Engineer: How does an antibody grip a site made mostly of loops, where polar and acidic side chains mingle with exposed backbone and scattered greasy patches? The target resembles a cyanovirin-N homolog from Pyronemataceae.

Target sequence: MSFHISAKEIELKDGHWLKATLKNRNGDWVHSKLDLDQCIGNTDGWFIWGGKNYSHTARNFRLEEGGAKLVAELLTADQRYRELQGIDLHHRIENRDGKLHFLDDSEC

Starting antibody Fv: VH: DVQLQESGPSLVKPSQTLSLTCSVTGDSISRGVWSWIRKFPGNRLEYMGYVTPSGKPYYNPSLKSRISITRDTSKNQYYLDLNSVTTEDTATYYCANFFLAYWGQGTLVTVSA VL: DIVLTQSPATLSVTPGNSVSLSCRASQSVLNNLHWYQQKSHESPRLLIKYTSERASGIPSRFSGSGSGTDFTLSINSVETEDFGMYFCQQNFASPGTFGGGTKLEIK

Predicted complex (target, then binder):
């Protein structure tokens, strides 16, 4: 289930911390954060799920679509930034009992 | 057209700090991610670390707190300092961009008493 | 650290013949596996990026394939200028790591 439906105060901190206030199983609002650098990478200027450390080679990063989408310009091997690219966070990140959770390939 | 060139001493005594400079032409170091690599005798290569556009460095954990990578954007240079060297730090040192598509020519640094 | 194991350590070939060099990773690196050539007294030269994409100016006799943990660099019709060391490198996980190299030498 997409995390943003049961979340508020969604923000991107320091270019790689996804932070949100999530509704847990008990109906309580709890803070959670997920380091997107642990699950998103940069392949020659394109976002890739399952990679790492995209933010180290990114600029102009921000959240769009109410926090459901991450956008950035990513550095290519040719030392150029590709035009703004996006990755849909809600495709692989869910609210699991008040915690932001990345769905790896085994959970998809 | 991006060019990198290492400079610094070729001989360093044990326990001292190894200090190297990378001079970059054909690109601004404020726009990219810039790295240090070394090659030991016996052809083993090690990715030492890099510095990002914000100036924040990231280091190979094997170098712990001995390594420092800094930069001077006004001179278009970035630097390697490696503290408390031993003979095991004898290597050819390269500067390169993050993706290792552009390399300097390399400089051999010998650590010897 | 992710260990990259290259084989063989040395490969002897007559110019004109074709060869394949292997690189195996201790865990998946997705496609974030790159190949370098280093000749005597030169800096490494990027040949193949992201498993299979030739770098600018690299002759078409060089090709890369594989995925995950098993990768191959192929050189069709080896030329005398191709002799030297070949390294694989991963940038999937920090720290980035290199294989131990394969020496390509004239038979």
């Amino acid at each position: 289930m997409s995390f943003h439906i049961s979340a508020k105060e969604i923000e991107l901190k320091d270019g790689h911390w996804l932070k949100a206030t999530l509704k847990n199983r008990n109906g309580d609002w709890v803070h959670s954060k997920l380091d997107l650098d642990q699950c998103i990478g940069n392949t020659d200027g394109w976002f890739i799920w399952g990679g790492k450390n995209y933010s180290h080679t990114a600029r102009n990063f921000r959240l769009e679509e109410g926090g459901a989408k991450l956008v950035a310009e990513l550095l290519t091997a040719d030392q150029r930034y590709r035009e703004l690219q996006g990755i849909d966070l809600h495709h692989r990140i869910e609210n699991r009992d008040g915690k932001l959770h990345f769905l790896d390939d085994s959970e998809c | 057209d991006v060019q990198l060139q290492e400079s610094g001493p070729s001989l360093v005594k044990p326990s001292q700090t190894l200090s190297l400079t990378c001079s970059v032409t054909g690109d601004s170091i404020s726009r990219g991610v810039w790295s240090w690599i070394r090659k030991f005798p016996g052809n083993r290569l090690e990715y030492m670390g890099y510095v990002t556009p914000s100036g924040k460095p990231y280091y190979n954990p094997s170098l712990k707190s001995r390594i420092s990578i800094t930069r001077d954007t006004s001179k278009n240079q970035y630097y390697l300092d490696l503290n408390s060297v031993t003979t095991e730090d004898t290597a050819t040192y390269y500067c390169a961009n993050f993706f290792l598509a552009y390399w300097g020519q390399g400089t051999l640094v010998t650590v010897s008493a | 650290d992710i260990v990259l194991t290259q084989s063989p350590a040395t490969l002897s070939v007559t110019p004109g013949n074709s060869v394949s060099l292997s690189c195996r990773a201790s865990q998946s690196v997705l496609n974030n596996l790159h190949w370098y050539q280093q000749k005597s007294h030169e800096s490494p030269r990027l040949l193949i990026k992201y498993t299979s994409e030739r770098a600018s100016g690299i002759p078409s006799r060089f090709s890369g394939s594989g995925s995950g943990t098993d990768f191959t660099l192929s050189i069709n019709s080896v030329e005398t200028e191709d002799f030297g060391m070949y390294f694989c490198q991963q940038n999937f996980a920090s720290p980035g790591t290199f294989g131990g190299g394969t020496k390509l030498e004239i038979k």

Analyst: It has to match both kinds of surface, with hydrogen bonds and nonpolar contact. Every structure and outcome here is a model's prediction, plausible but never measured. H: and L: mark the binder's heavy and light chains, numbered sequentially, and unprefixed residues are the target's.

Engineer: What does Y to N at position H:50 do?

Analyst: It brings a large predicted loss. The tyrosine in CDR-H2 lies against H56 and hydrogen-bonds to it, whereas the variant cannot be placed reliably. Asparagine can hydrogen-bond too, but probably lacks the reach and the flat face.

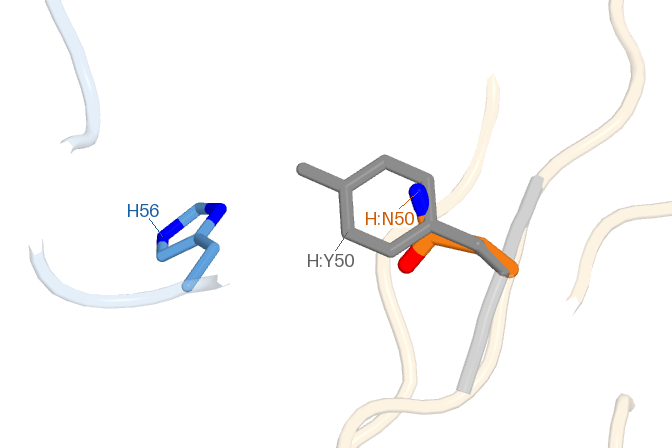
Y to N at H:50 beside H56, laid onto the earlier pose, with the old side chain gray, the new orange and the target blue. Throughout, dashed lines are the polar contacts of just the one model drawn; the text goes by what most predictions agree on, which may be fewer bonds.

Engineer: And G to Y at H:32 with F to N at H:98?

Analyst: Predicted affinity is far lower, with no dependable pose. The glycine in CDR-H1 only grazes L75, Q79 and Y81, while the phenylalanine in CDR-H3 rests on T57. This pair alone cannot show which swap is responsible.

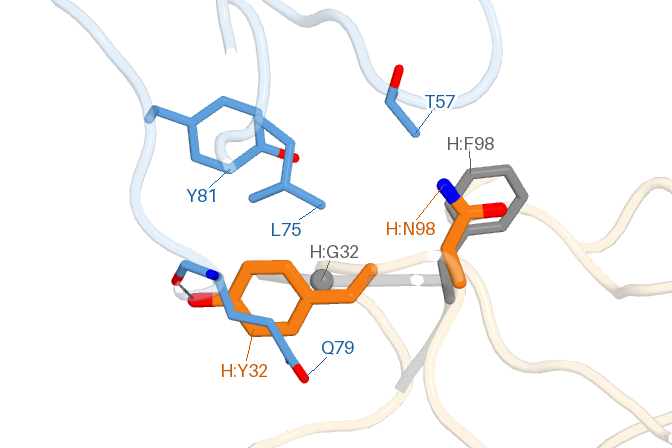
G to Y at H:32 and F to N at H:98, with T57, L75, Q79 and Y81.

Engineer: What about G to Y at H:32 by itself?

Analyst: That is a predicted gain, and becomes the best design so far. The ring settles against L75, Q79 and Y81, and the tyrosine hydrogen-bonds to the Q79 backbone. Filling that space apparently outweighs losses elsewhere, including the salt bridge from L:K49 to D44. It also points to the H:98 swap as the previous variant's problem.

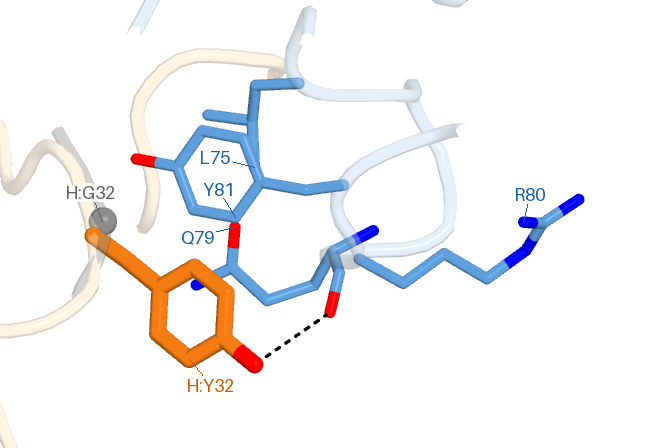
G to Y at H:32, with L75, Q79, R80 and Y81.

Engineer: Suppose we make Y to R at H:32 and F to I at L:92?

Analyst: The result is a much poorer predicted binder. Arginine still meets Q79 but gives up L75 and Y81, and H:R31 loses its backbone bond to Y81. In CDR-L3, isoleucine keeps G51, drops G50 and bonds to K52 backbone to backbone. The missing ring at H:32 is a plausible cause, though not isolated.

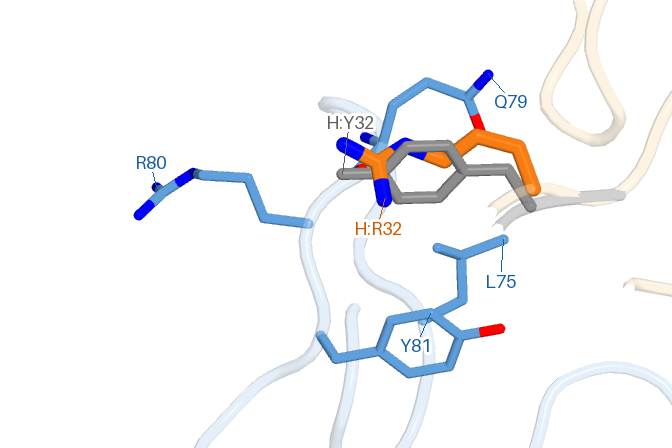
Y to R at H:32, with L75, Q79, R80 and Y81.

Engineer: How does Y to P at H:58 fare?

Analyst: Predicted affinity drops sharply. This CDR-H2 tyrosine also leans on H56, and with proline the model finds no trustworthy arrangement. Proline removes the aromatic face and may distort the backbone.

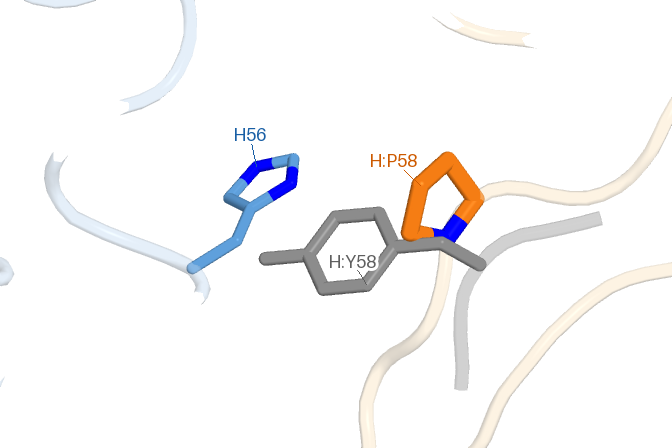
Y to P at H:58 near H56, laid onto the earlier pose.

Engineer: Take S to Y at H:54, A to V at H:101 and E to D at L:53.

Analyst: Together they raise predicted affinity, and all carry forward. Serine had no steady partner, but tyrosine reaches from CDR-H2 to R59 and F61 and bonds to the N60 backbone. Valine, like alanine, merely brushes A77. The shorter aspartate in CDR-L2 avoids glutamate's close approach to the like-charged D44 in this pose. Both added surface and eased repulsion could contribute.

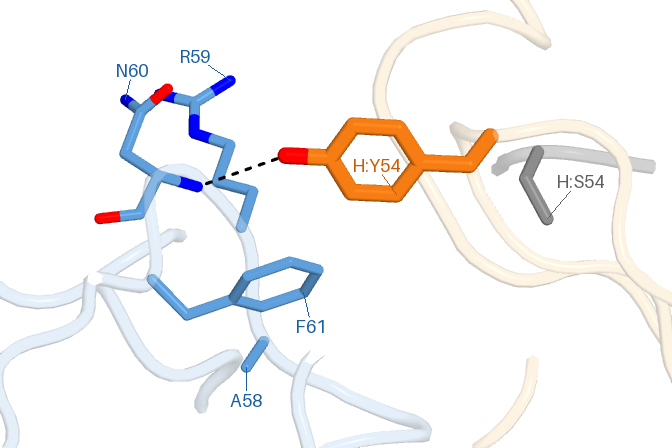
S to Y at H:54, with A58, R59, N60 and F61.

Engineer: What of Y to M at L:50 with S to R at L:94?

Analyst: The predicted loss is large, and the pose uncertain. The CDR-L2 tyrosine covers T43 and D44 and bonds to the D44 backbone, while the serine only skims N53. Methionine has neither ring nor hydroxyl, which may matter, but the arginine could share the blame.

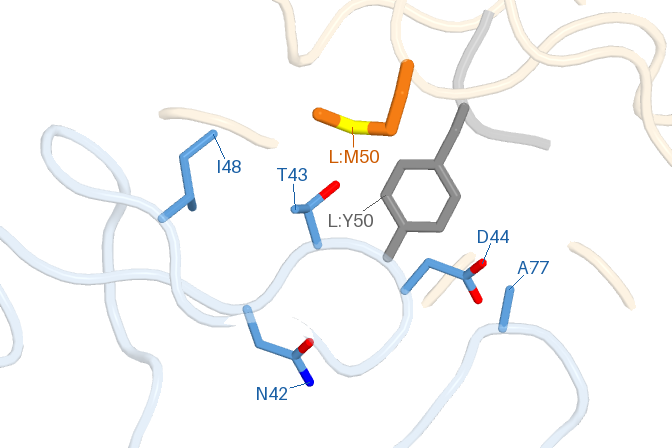
Y to M at L:50, with N42, T43, D44, I48 and A77.

Engineer: And F to K at H:98, F to M at H:99 and N to Y at L:32?

Analyst: This variant is a far poorer predicted binder, with no reliable placement. The phenylalanines cover T57 and the stretch of L75, T76 and A77, whereas L:N32 hardly meets N42. Removing those rings and introducing a charge may be too much, though the swaps cannot be separated.

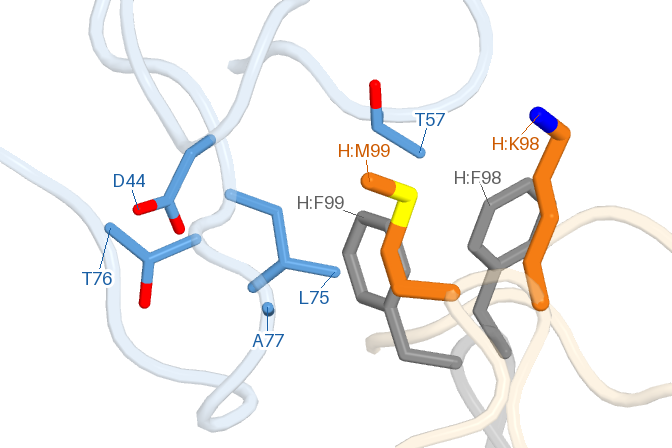
F to K at H:98 and F to M at H:99, with D44, T57, L75, T76 and A77.

Engineer: What happens with T to S at H:52?

Analyst: Predicted affinity is much lower. Threonine only grazes H56, while serine sits against it and bonds to its backbone. However, H:V33 leaves L75, and H:Y54 loses F61 and its N60 bond. Removing a methyl group may shift CDR-H2, so a new hydrogen bond need not be a net benefit.

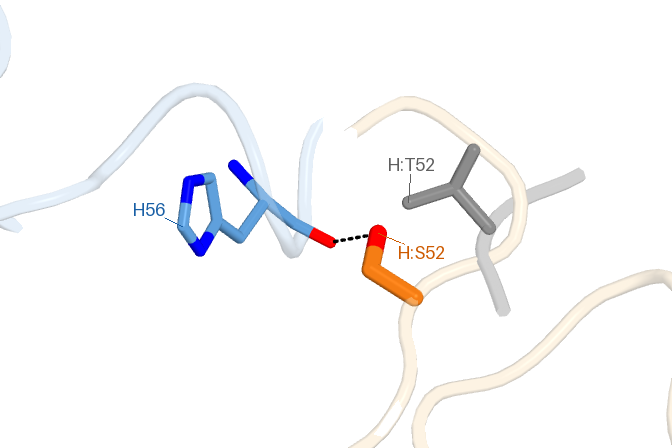
T to S at H:52, with H56.

Engineer: And T to V at L:51?

Analyst: Predicted affinity is essentially unchanged. Neither residue steadily contacts the target from this CDR-L2 position, and threonine stays.

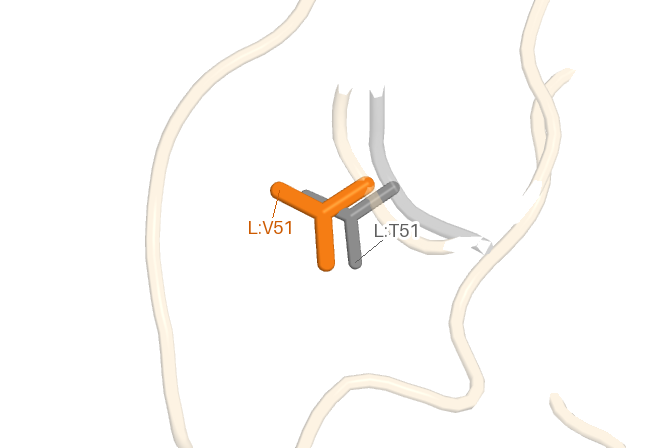
T to V at L:51, with no target residue close enough to draw.

Engineer: What about P to Y at H:53?

Analyst: There is no clear predicted gain or loss, so proline stays. Proline brushes Y81, while tyrosine rests on R59. The contacts do not explain why that adds nothing.

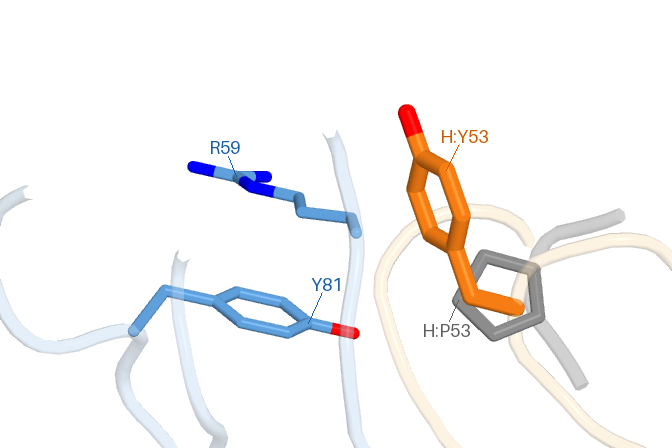
P to Y at H:53, with R59 and Y81.

Engineer: Consider Y to I at H:50 with Y to R at L:50.

Analyst: A large predicted loss follows, without a credible pose. The tyrosines serving H56 and the T43 and D44 patch both disappear. Arginine might seem suited to acidic D44, but it does not rescue this pair.

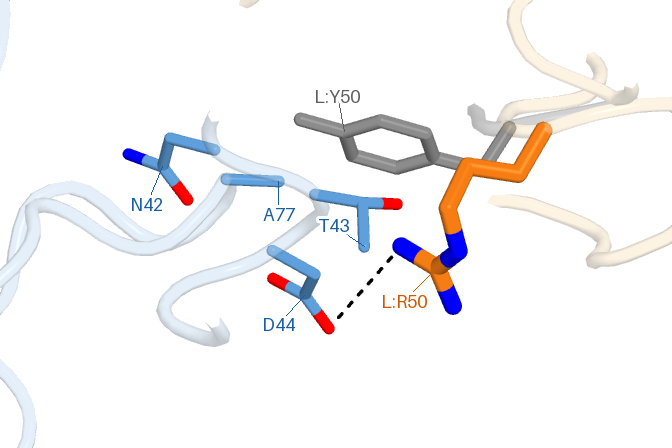
Y to R at L:50, with N42, T43, D44 and A77.

Engineer: How about T to I at H:52 and P to I at H:53?

Analyst: That makes a better predicted binder, now the best design so far. H:I52 presses on H56, which threonine only grazed, and H:Y58 regains a hydrogen bond to H56. H:I53 lightly touches A58, R59 and Y81, while H:Y54 gives up R59 and N60. A snugger nonpolar fit around the histidine may explain it, though the credit belongs to the pair.

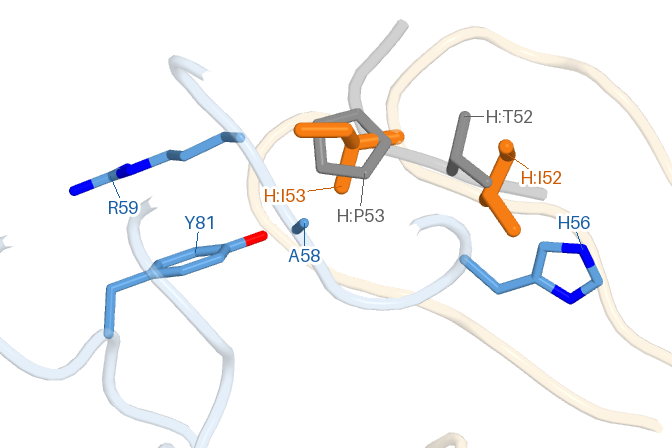
T to I at H:52 and P to I at H:53, with H56, A58, R59 and Y81.

Engineer: What comes of V to L at H:33, I to T at H:52 and L to F at H:100?

Analyst: Predicted affinity falls steeply. Leucine reaches T57 more fully than valine, threonine still meets H56, and H:100 has no steady contact either way. But H:Y50 no longer lies against H56, H:R31 loses Y81 and H:Y102 loses Q79. New light-chain contacts apparently cannot compensate.

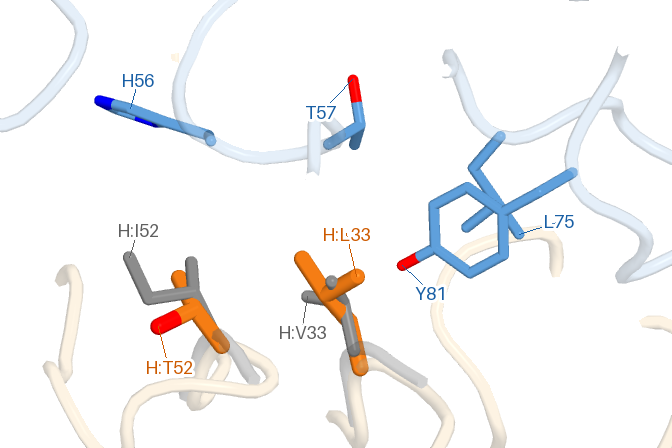
V to L at H:33 and I to T at H:52, with H56, T57, L75 and Y81.

Engineer: And V to S at H:33, F to Q at H:99 and S to Y at L:94?

Analyst: They give a large predicted loss. Serine bonds to the H56 backbone, where valine made only light contact. Glutamine bonds to the T76 backbone and keeps A77 but leaves L75. L:94 still just skims N53. The hydrogen bonds probably do not repay the lost nonpolar cover, since these polar groups must shed water first.

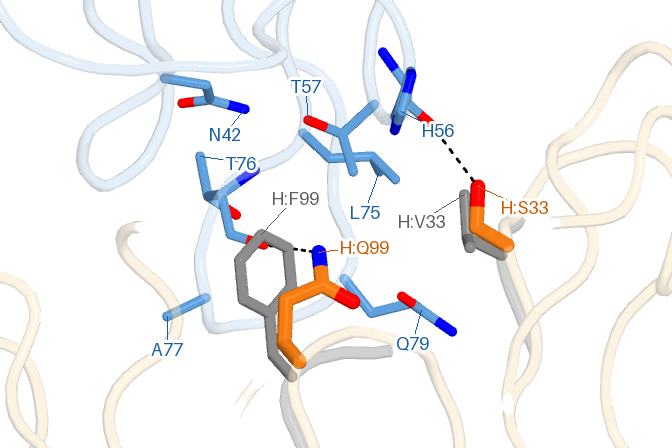
V to S at H:33 and F to Q at H:99, with nearby residues including H56, L75, T76 and A77.

Engineer: What about R to N at H:31, I to T at H:52 and I to Y at H:53?

Analyst: This is a much poorer predicted binder. H:31 keeps its bond to Y81, which uses its backbone. Tyrosine finds R59 again, but threonine only grazes H56. That loosening is a candidate cause, although losing the arginine may also count.

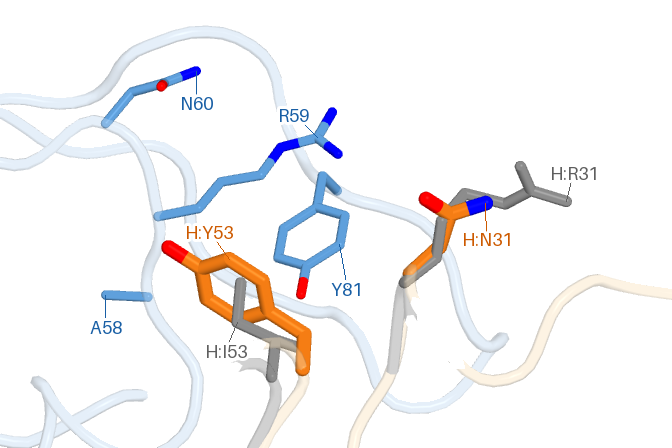
R to N at H:31 and I to Y at H:53, with A58, R59, N60 and Y81.

Engineer: Suppose we make Y to W at H:32 and F to R at L:92?

Analyst: Predicted affinity holds about level, and neither swap is kept. Tryptophan covers L75, Q79 and Y81 and adds R80, but lacks the Q79 backbone bond. Arginine bonds to the backbones of G50 and E107, yet brings positive charge near K52, where phenylalanine rested. H:R31 and H:Y58 lose hydrogen bonds, so the effects may cancel.

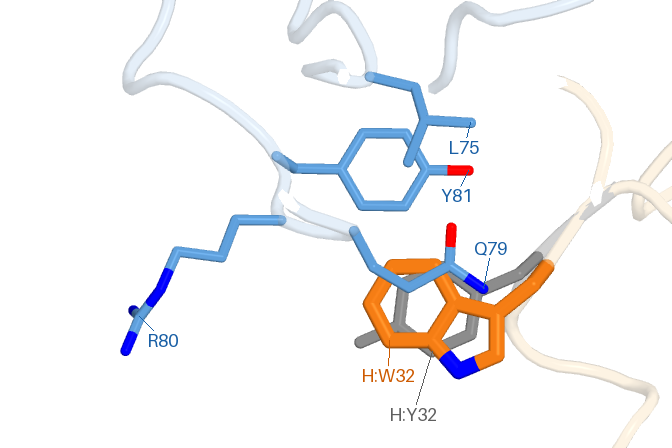
Y to W at H:32, with L75, Q79, R80 and Y81.

Engineer: And V to Y at H:101, L to W at L:30 and F to W at L:92?

Analyst: The variant is neither a better nor a poorer predicted binder, and is set aside. H:Y101 reaches D78, but L:K49 loses its salt bridge there. L:W92 trades K52 for I48, G50 and G51, which L:30 stops brushing. The bulk seems mostly to exchange contacts.

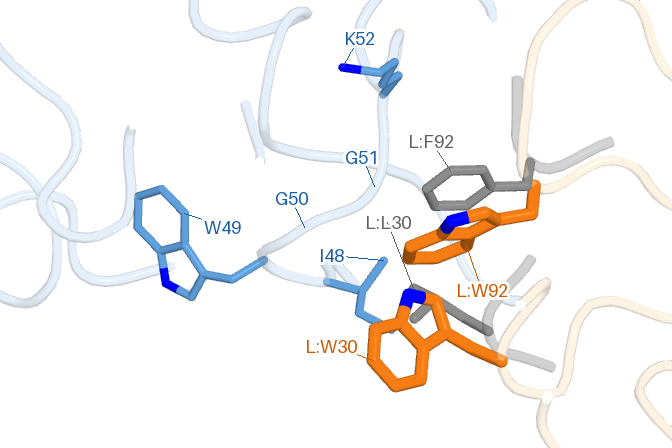
L to W at L:30 and F to W at L:92, with I48, W49, G50, G51 and K52.

Engineer: Which design is best overall?

Analyst: The one carrying H:Y32, H:I52, H:I53, H:Y54, H:V101 and L:D53. Its predicted affinity is far higher than at the start, and its interface is modelled with confidence.

Final sequence: VH: DVQLQESGPSLVKPSQTLSLTCSVTGDSISRYVWSWIRKFPGNRLEYMGYVIIYGKPYYNPSLKSRISITRDTSKNQYYLDLNSVTTEDTATYYCANFFLVYWGQGTLVTVSA VL: DIVLTQSPATLSVTPGNSVSLSCRASQSVLNNLHWYQQKSHESPRLLIKYTSDRASGIPSRFSGSGSGTDFTLSINSVETEDFGMYFCQQNFASPGTFGGGTKLEIK

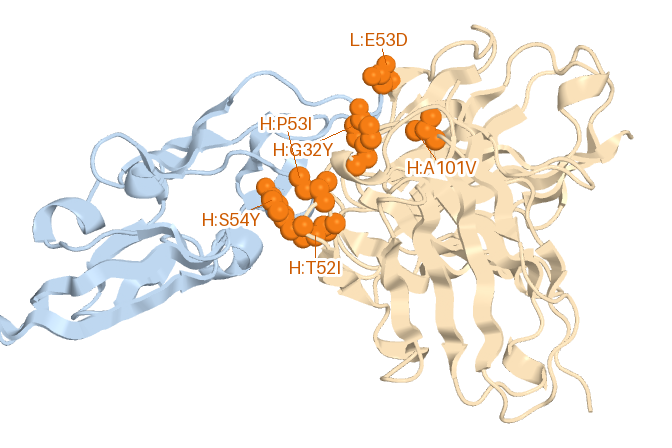
The final complex, target pale blue and binder pale orange, with side chains that differ from the start as orange spheres.

Engineer: So what does this target want?

Analyst: The predictions favor aromatic cover with well-placed hydrogen bonds. H56 suits tyrosines at H:50 and H:58, with isoleucine at H:52 beside them. L75, Q79 and Y81 suit a large ring at H:32, supported by the H:31 backbone at Y81 and by H:N97 and H:Y102 at Q79. Phenylalanines at H:98 and H:99 cover T57 and L75 through A77, and H:Y54 reaches F61. In the light chain, L:Y50 holds T43 and D44, L:K49 pairs with D78, and L:F92 meets K52. L:D53 ends up near D44, so that repulsion is unresolved.

The predictions argue against replacing the central rings with small, flexible or charged side chains, or trading nonpolar fit for an extra hydrogen bond. Added bulk at the rim offers little when it only displaces existing contacts.